# Editing a minibinder against a MarR family regulator

The target is a MarR family transcriptional regulator from Microbacteriaceae.

Target sequence: MSQNAVVDATRATTISQILVEVVSASNRLTRVAARRTPDAESPALLRTLSVLLTSGPMRLGALADESRVSQPTMTKLVRTLVEREWVRRIADTEDARAWQIAVTKKGERAIEDWRETIGAALLPVFSDLSADEADTLARAAAILHSRIAREIAPEASAASSSSELVDAR

Starting binder sequence: PSKEVERIVQDLRDNLENEYPPEIVDRLAARIVAEAGGDDSEEALDRAAILAVDLIYAVENADGDEFDRLLQ

The predicted pose of the binder on its target:
Amino acid sequence: MSQNAVVDATRATTISQILVEVVSASNRLTRVAARRTPDAESPALLRTLSVLLTSGPMRLGALADESRVSQPTMTKLVRTLVEREWVRRIADTEDARAWQIAVTKKGERAIEDWRETIGAALLPVFSDLSADEADTLARAAAILHSRIAREIAPEASAASSSSELVDAR
Amino acid sequence: PSKEVERIVQDLRDNLENEYPPEIVDRLAARIVAEAGGDDSEEALDRAAILAVDLIYAVENADGDEFDRLLQ
């Protein structure tokens, strides 16, 4: 085994270990936040809003698939979200007879309020961080958001590339 | 339980049955049935569906001690 292959395998193992620890820490942080916010809104409702904010409007079937539940179950979750005015139905731009679920301004505020509540609940655990430690956490969060966004984002450039290829042919 | 409650329970089972012991899944299912309360009102069924998804999420994030709390 060459020296470069050994170094590459060691770095890949180290990155894997870091990622496992980040996942573990994130799960534990979520549980600490939950214990400190016993009156918070249902995670099922908040997660559904977060999916819609991240991915944009989508049909009920797609939302059910994201949550790994049947459409009748997701219908019940959506009914509660509509009752709270956190989401509304809009016409599908590709098929006017179909509906998509979209977050309202009130739903956006609900997510913002939840984020503030979580931050306030966790702050006492982290209030004594050094500036360097806070910056390190901020950079770590930014790296994760960027990589995850690329994983789930639609390929916006694929349309431009396809157009250019069609023209060259 | 009503057909609607059974469907909600089946969603929980489909998410958990291959990764967790049947007695654990059965106890979580019983919580969903209790939340519905047998009245089959739209509101009770909505609460049961929300609980089912909450439980799926909580199990995914649980460790040993937190897992035991979910079953109580």

All structures and outcomes described here are computed predictions that have not been checked by measurement.

## 1. I50->G

Does I50->G push the binder's predicted affinity up or down? Down, by a large margin. In the starting design, our first baseline, I50 on binder helix 3 nestles against the target's L45, L77 and T80. With glycine there, the binder has no reliable placement on the target. Glycine removes the hydrophobic side chain and also tends to loosen helices, and either effect could explain the loss. I50 stays.

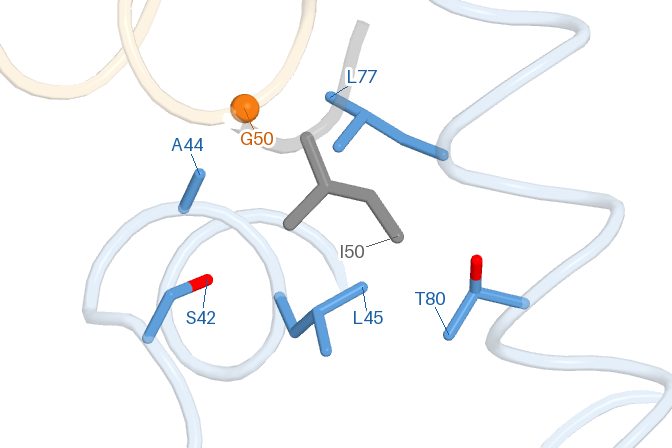
I50->G near target L45, L77 and T80, with the old side chain in gray, the new residue in orange and target residues in blue. These views use one predicted model apiece and draw its polar contacts as dashes; the text goes by what most predictions agree on, which may be fewer bonds.

## 2. E4->S + D11->F + D46->N

Should we expect E4->S + D11->F + D46->N to boost binding? No, expect a steep decline. In the baseline, D11 on binder helix 1 hydrogen-bonds to target S70 and T73, and D46 on helix 3 forms a salt bridge with target R79. Binder E4 has no stable partner.

The candidate finds no convincing bound arrangement. A phenylalanine side chain cannot make those hydrogen bonds, and asparagine lacks the charge for the bridge, so either edit may be responsible. All three are dropped.

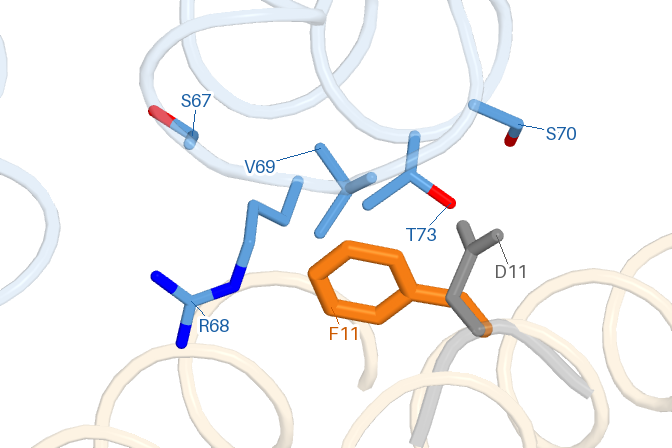
D11->F, with the candidate overlaid on the baseline's pose, near target V69, S70 and T73.

## 3. A62->V

Does A62->V disrupt the binder's modelled association with the target? No, predicted association is essentially unaffected. Binder A62 sits in a loop and only grazes target R31, as does valine. The extra hydrophobic bulk seems to find nothing to cover, and the baseline keeps alanine.

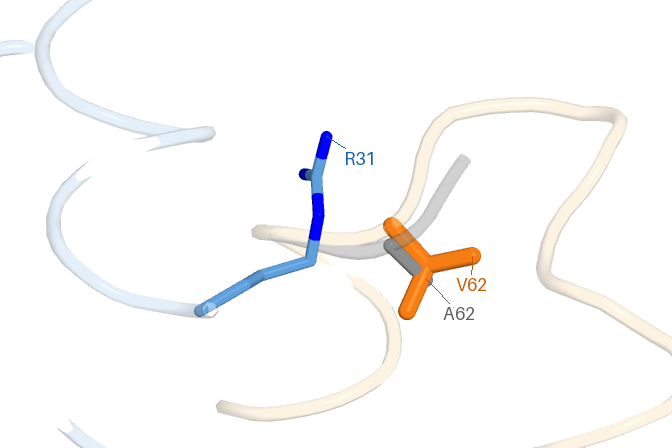
A62->V beside target R31.

## 4. D46->K

Which way would you say D46->K moves the computed affinity? Sharply down. Binder D46 rests against target K76 and pairs with target R79. Lysine puts a positive charge beside these two basic residues, and the binder can no longer be placed with confidence. Trading attraction for repulsion is the likely cause, so this part of helix 3 appears to need an acid. D46 stays.

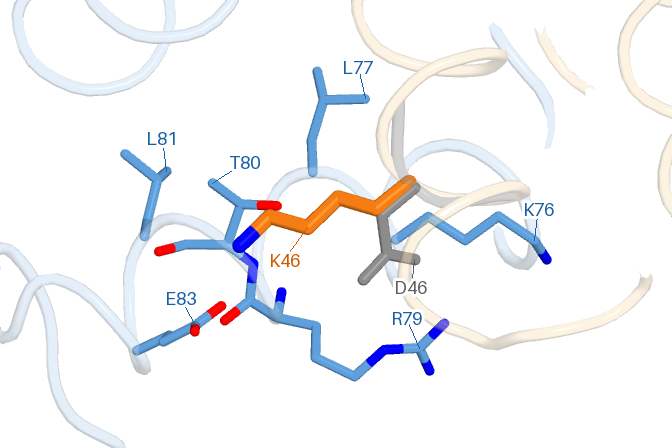
D46->K, with the candidate overlaid on the baseline's pose, near target K76, R79 and T80.

## 5. N61->I

Should we expect a boost in binding from N61->I? Yes, a boost is predicted. Binder N61, at the end of helix 3, offers only a backbone hydrogen bond to target R31. Isoleucine keeps that bond and also settles against target N27, T30 and R31. These residues are polar, but their carbon atoms probably provide a useful surface for a branched hydrophobic side chain. This candidate becomes the baseline.

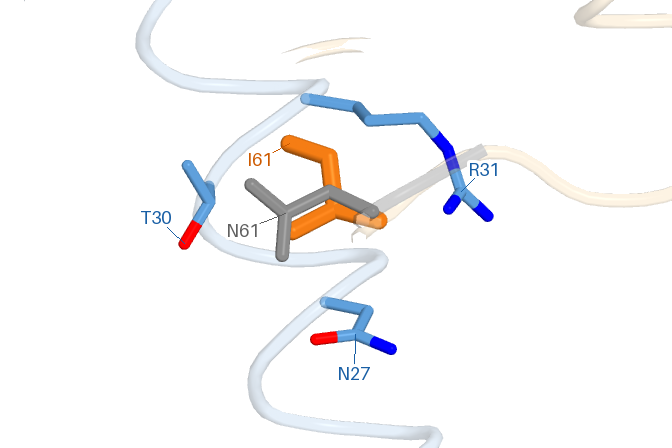
N61->I among target N27, T30 and R31.

## 6. R7->E + D40->E + A62->G

Does R7->E + D40->E + A62->G disrupt the predicted association? No, it comes out about the same. On binder helix 1, R7 only brushes target S70 and P72, whereas E7 lies against P72. In the binder's loops, position 40 still has no lasting contact and position 62 still skims target R31.

Nearby, binder D63 trades its salt bridge with target R31 for simple contact, binder E66 leaves R31, and binder R69 moves away from the like charge of target R35. Gains and losses may cancel. None of these edits is kept here.

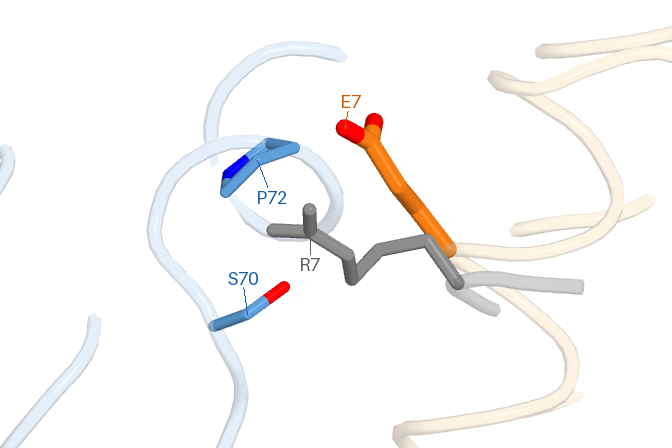
R7->E beside target S70 and P72.

## 7. A62->G

Does A62->G alone raise or lower the predicted affinity? It lowers it. Glycine touches target R31 as lightly as alanine does, but its neighbours rearrange. Binder D63 again loses its salt bridge to that arginine, and binder E66 loses its contact. A new bridge from binder D65 to target R35 apparently does not compensate.

Glycine's flexibility may unsettle the loop. The comparison also suggests that R7->E and D40->E, taken together, offset this cost in candidate 6. A62 stays.

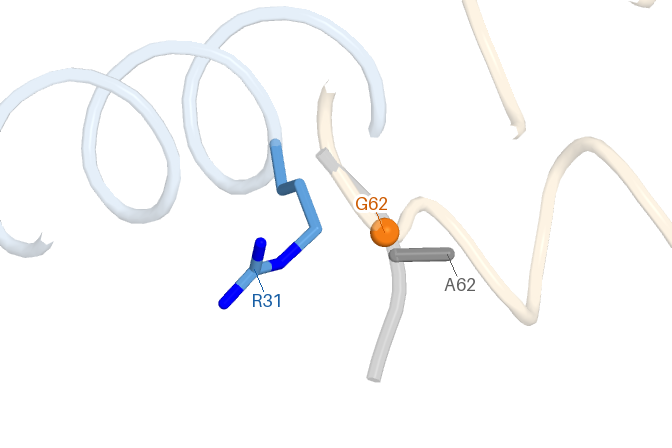
A62->G next to target R31.

## 8. A49->T

Is A49->T expected to strengthen binding? No, expect a decline. Binder A49, on helix 3, fits against target K76. Threonine keeps that contact and reaches target T73, but binder I8 and L45 both lose touch with target K76, and binder D11 with target V69. The larger, branched side chain seems to wedge a close-fitting region apart. The baseline keeps A49.

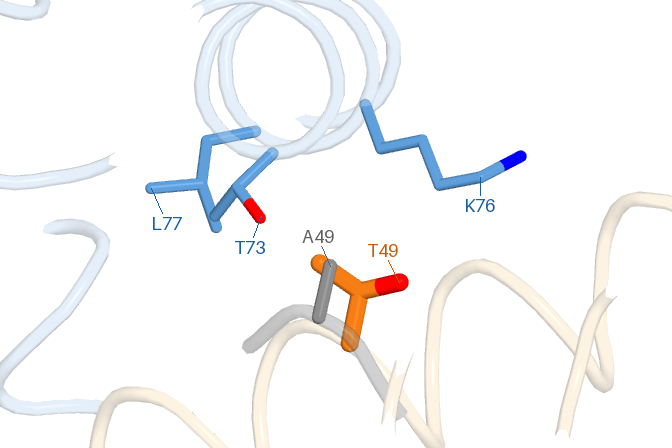
A49->T facing target T73, K76 and L77.

## 9. R7->E + G38->D + D40->E

Does R7->E + G38->D + D40->E disrupt association in the model? No, predicted association is promoted. Binder E7 again rests on target P72, which R7 scarcely reaches. Binder loop positions 38 and 40 make no consistent target contact before or after.

The contacts explain little of the gain. A more negative binder may suit this arginine-rich target surface, but no single edit can take the credit. All three join N61->I in the new baseline.

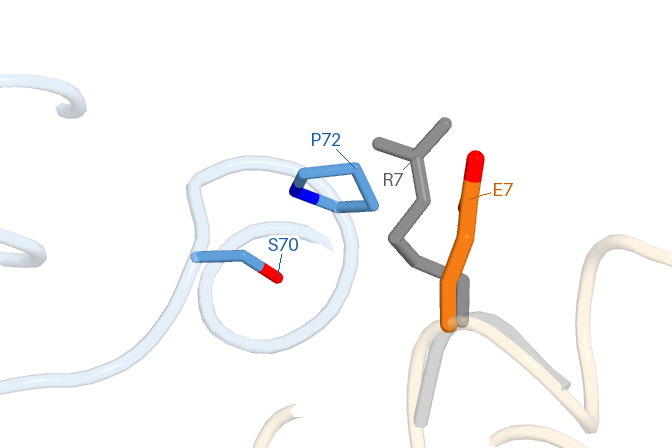
R7->E with target S70 and P72.

## 10. D46->E + V53->L + A62->Q

In your view, does D46->E + V53->L + A62->Q push the modelled affinity up or down? Down. Binder E46 keeps its charge and hydrogen-bonds to target T80, but lacks the salt bridge that D46 makes with target R79. Further along helix 3, L53 retains valine's contact with target L77 while exchanging target A44 for V69.

In the binder loop, Q62 gains a backbone hydrogen bond to target R31, while D63 loses its bridge to the same residue. The longer side chains may fit less well, though their effects cannot be separated. The baseline stands.

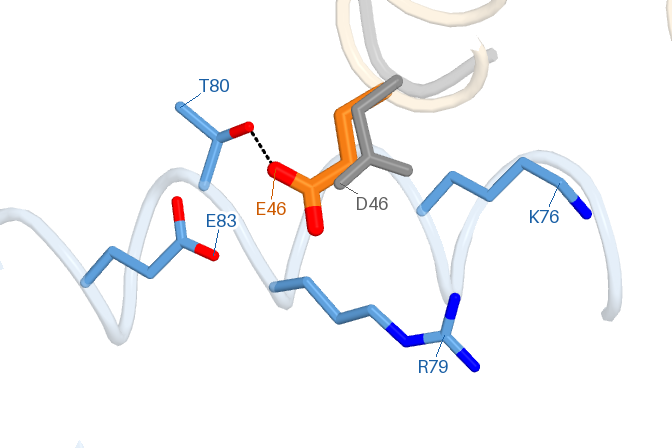
D46->E near target K76, R79, T80 and E83.

## 11. I8->Q + A49->V + E60->A

Should we expect I8->Q + A49->V + E60->A to boost binding? No, a large decline is predicted. In the baseline, binder I8 and A49 both lean on target K76, while binder E60 makes only glancing contact with target N27 and R68. The candidate has no dependable bound position, so its contacts cannot be read. Glutamine replaces a hydrophobic partner of that lysine, and valine may crowd it as threonine seems to. Losing the acid could also matter. All three edits are discarded.

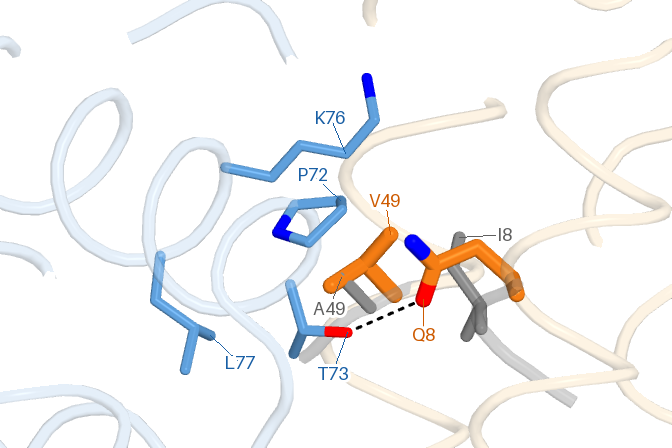
A49->V and I8->Q near target P72, T73, K76 and L77.

## 12. N18->P + V59->A + R69->W

Does N18->P + V59->A + R69->W disrupt the computed association? No, the model favors it. Binder R69, on helix 4, has no regular partner in the baseline. Tryptophan there spreads over target R31, A34 and R35, although binder E66 no longer lies against R31.

An aromatic ring suits arginine side chains and carries no charge to repel them. Binder positions 18 and 59 make no sustained target contact in either design, so W69 is the likeliest contributor, though it is not tested alone. All three edits enter the baseline.

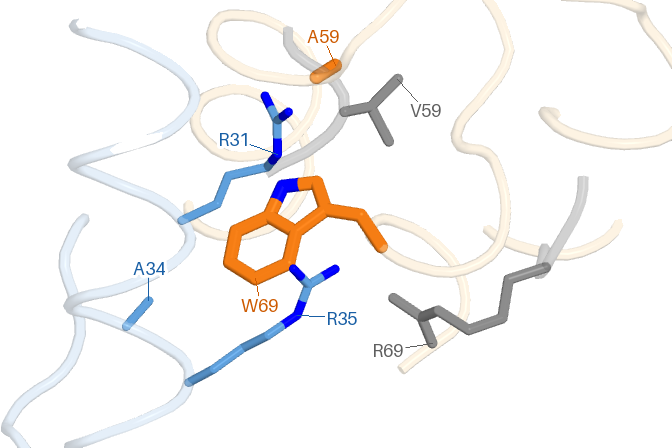
R69->W and V59->A, with the previous binder overlaid on the new pose, shown with target R31, A34 and R35.

## 13. E42->L + A49->V + V53->L

Does E42->L + A49->V + V53->L send the predicted affinity up or down? Down. All three edits lie on binder helix 3. L42 cannot reproduce the salt bridge from E42 to target R79, and L53 again shifts from target A44 to V69. V49 adds contacts with target T73 and L77, but binder I8 and D46 part from target K76, and binder I50 from target L77. As in candidate 8, added bulk seems to displace neighbouring contacts. None of the edits is kept.

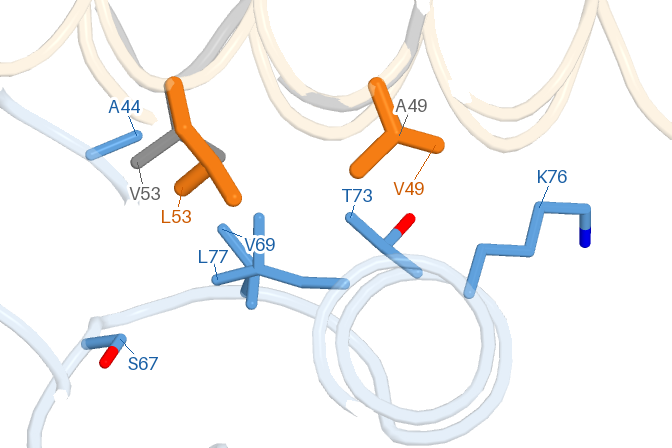
V53->L and A49->V facing target A44, V69, T73, K76 and L77.

## 14. Y57->E + I61->A + D63->N

Would you expect Y57->E + I61->A + D63->N to improve binding? No, expect it to weaken. Binder Y57, on helix 3, covers target P43, A44 and R47. Glutamate forms a salt bridge with R47 but gives up the other two, and binder E60 loses its own bridge to that arginine.

Binder A61 makes only a backbone hydrogen bond to target N27, and binder N63 loses the bridges from D63 to target R28 and R31. The new charge pair probably cannot repay the lost packing and attraction. The baseline is unchanged.

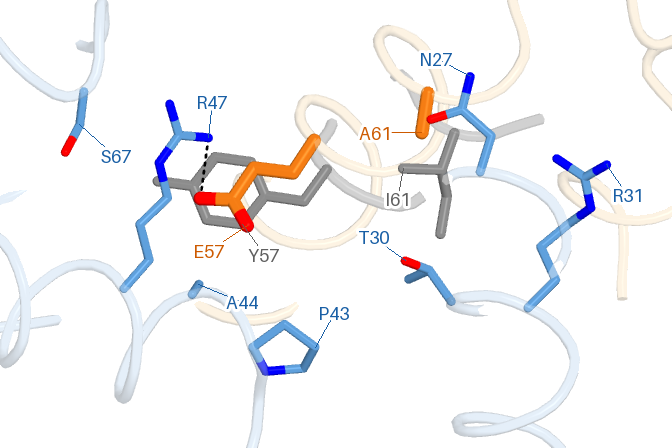
Y57->E and I61->A with target N27, T30, R31, P43, A44 and R47.

## 15. E42->D

Does E42->D disrupt the binder's predicted association? No, it is about the same. The shorter acid on binder helix 3 still touches target R79 but no longer forms a salt bridge. That bridge may be dispensable while a negative charge stays nearby. The baseline keeps E42.

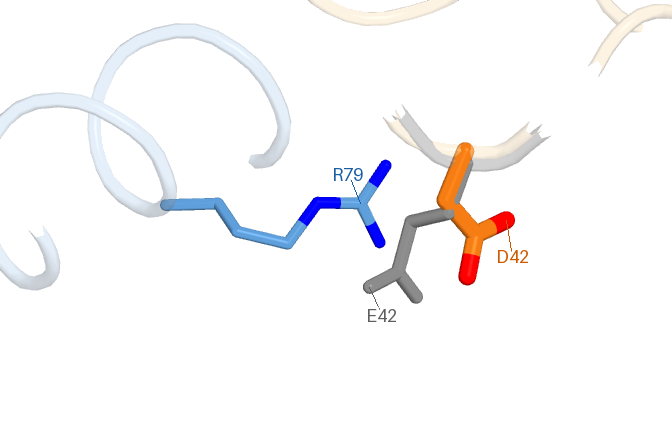
E42->D beside target R79.

## The resulting design and what the target wants

The best design is candidate 12, predicted to be far better than the start. It carries R7->E + N18->P + G38->D + D40->E + V59->A + N61->I + R69->W, and its interface is modelled with confidence.

Final binder sequence: PSKEVEEIVQDLRDNLEPEYPPEIVDRLAARIVAEAGDDESEEALDRAAILAVDLIYAAEIADGDEFDWLLQ

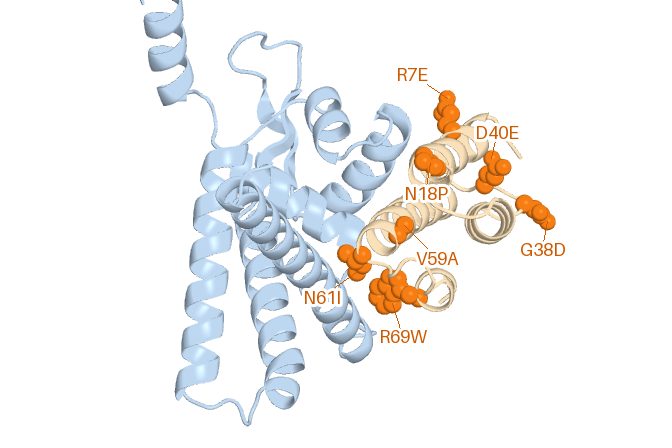
The whole final complex, with the target in pale blue, the binder in pale orange and side chains that differ from the start as orange spheres.

The predictions favor a close-fitting hydrophobic centre on binder helix 3: I50 against target L45, L77 and T80, V53 against target A44 and L77, and a small A49 beside target K76. They also favor nonpolar or aromatic side chains further out. Binder I61 on target N27, T30 and R31 is supported by a single edit, while support for binder Y57 and W69 comes from combined edits.

Around this centre, the favored designs use acids. Binder D46 and E42 pair with target R79, binder D63 pairs with target R28 and R31, and binder D11 hydrogen-bonds to target S70 and T73. Binder D54 bonds to target S42 and A44, although no edit tests it.

On the binder, the predictions argue against glycine at 50 or 62, a positive charge at 46 and branched bulk at 49. Less directly, they discourage leucine at 53 and removing the acids at 11 and 63. An added contact is worth little if it displaces those around it.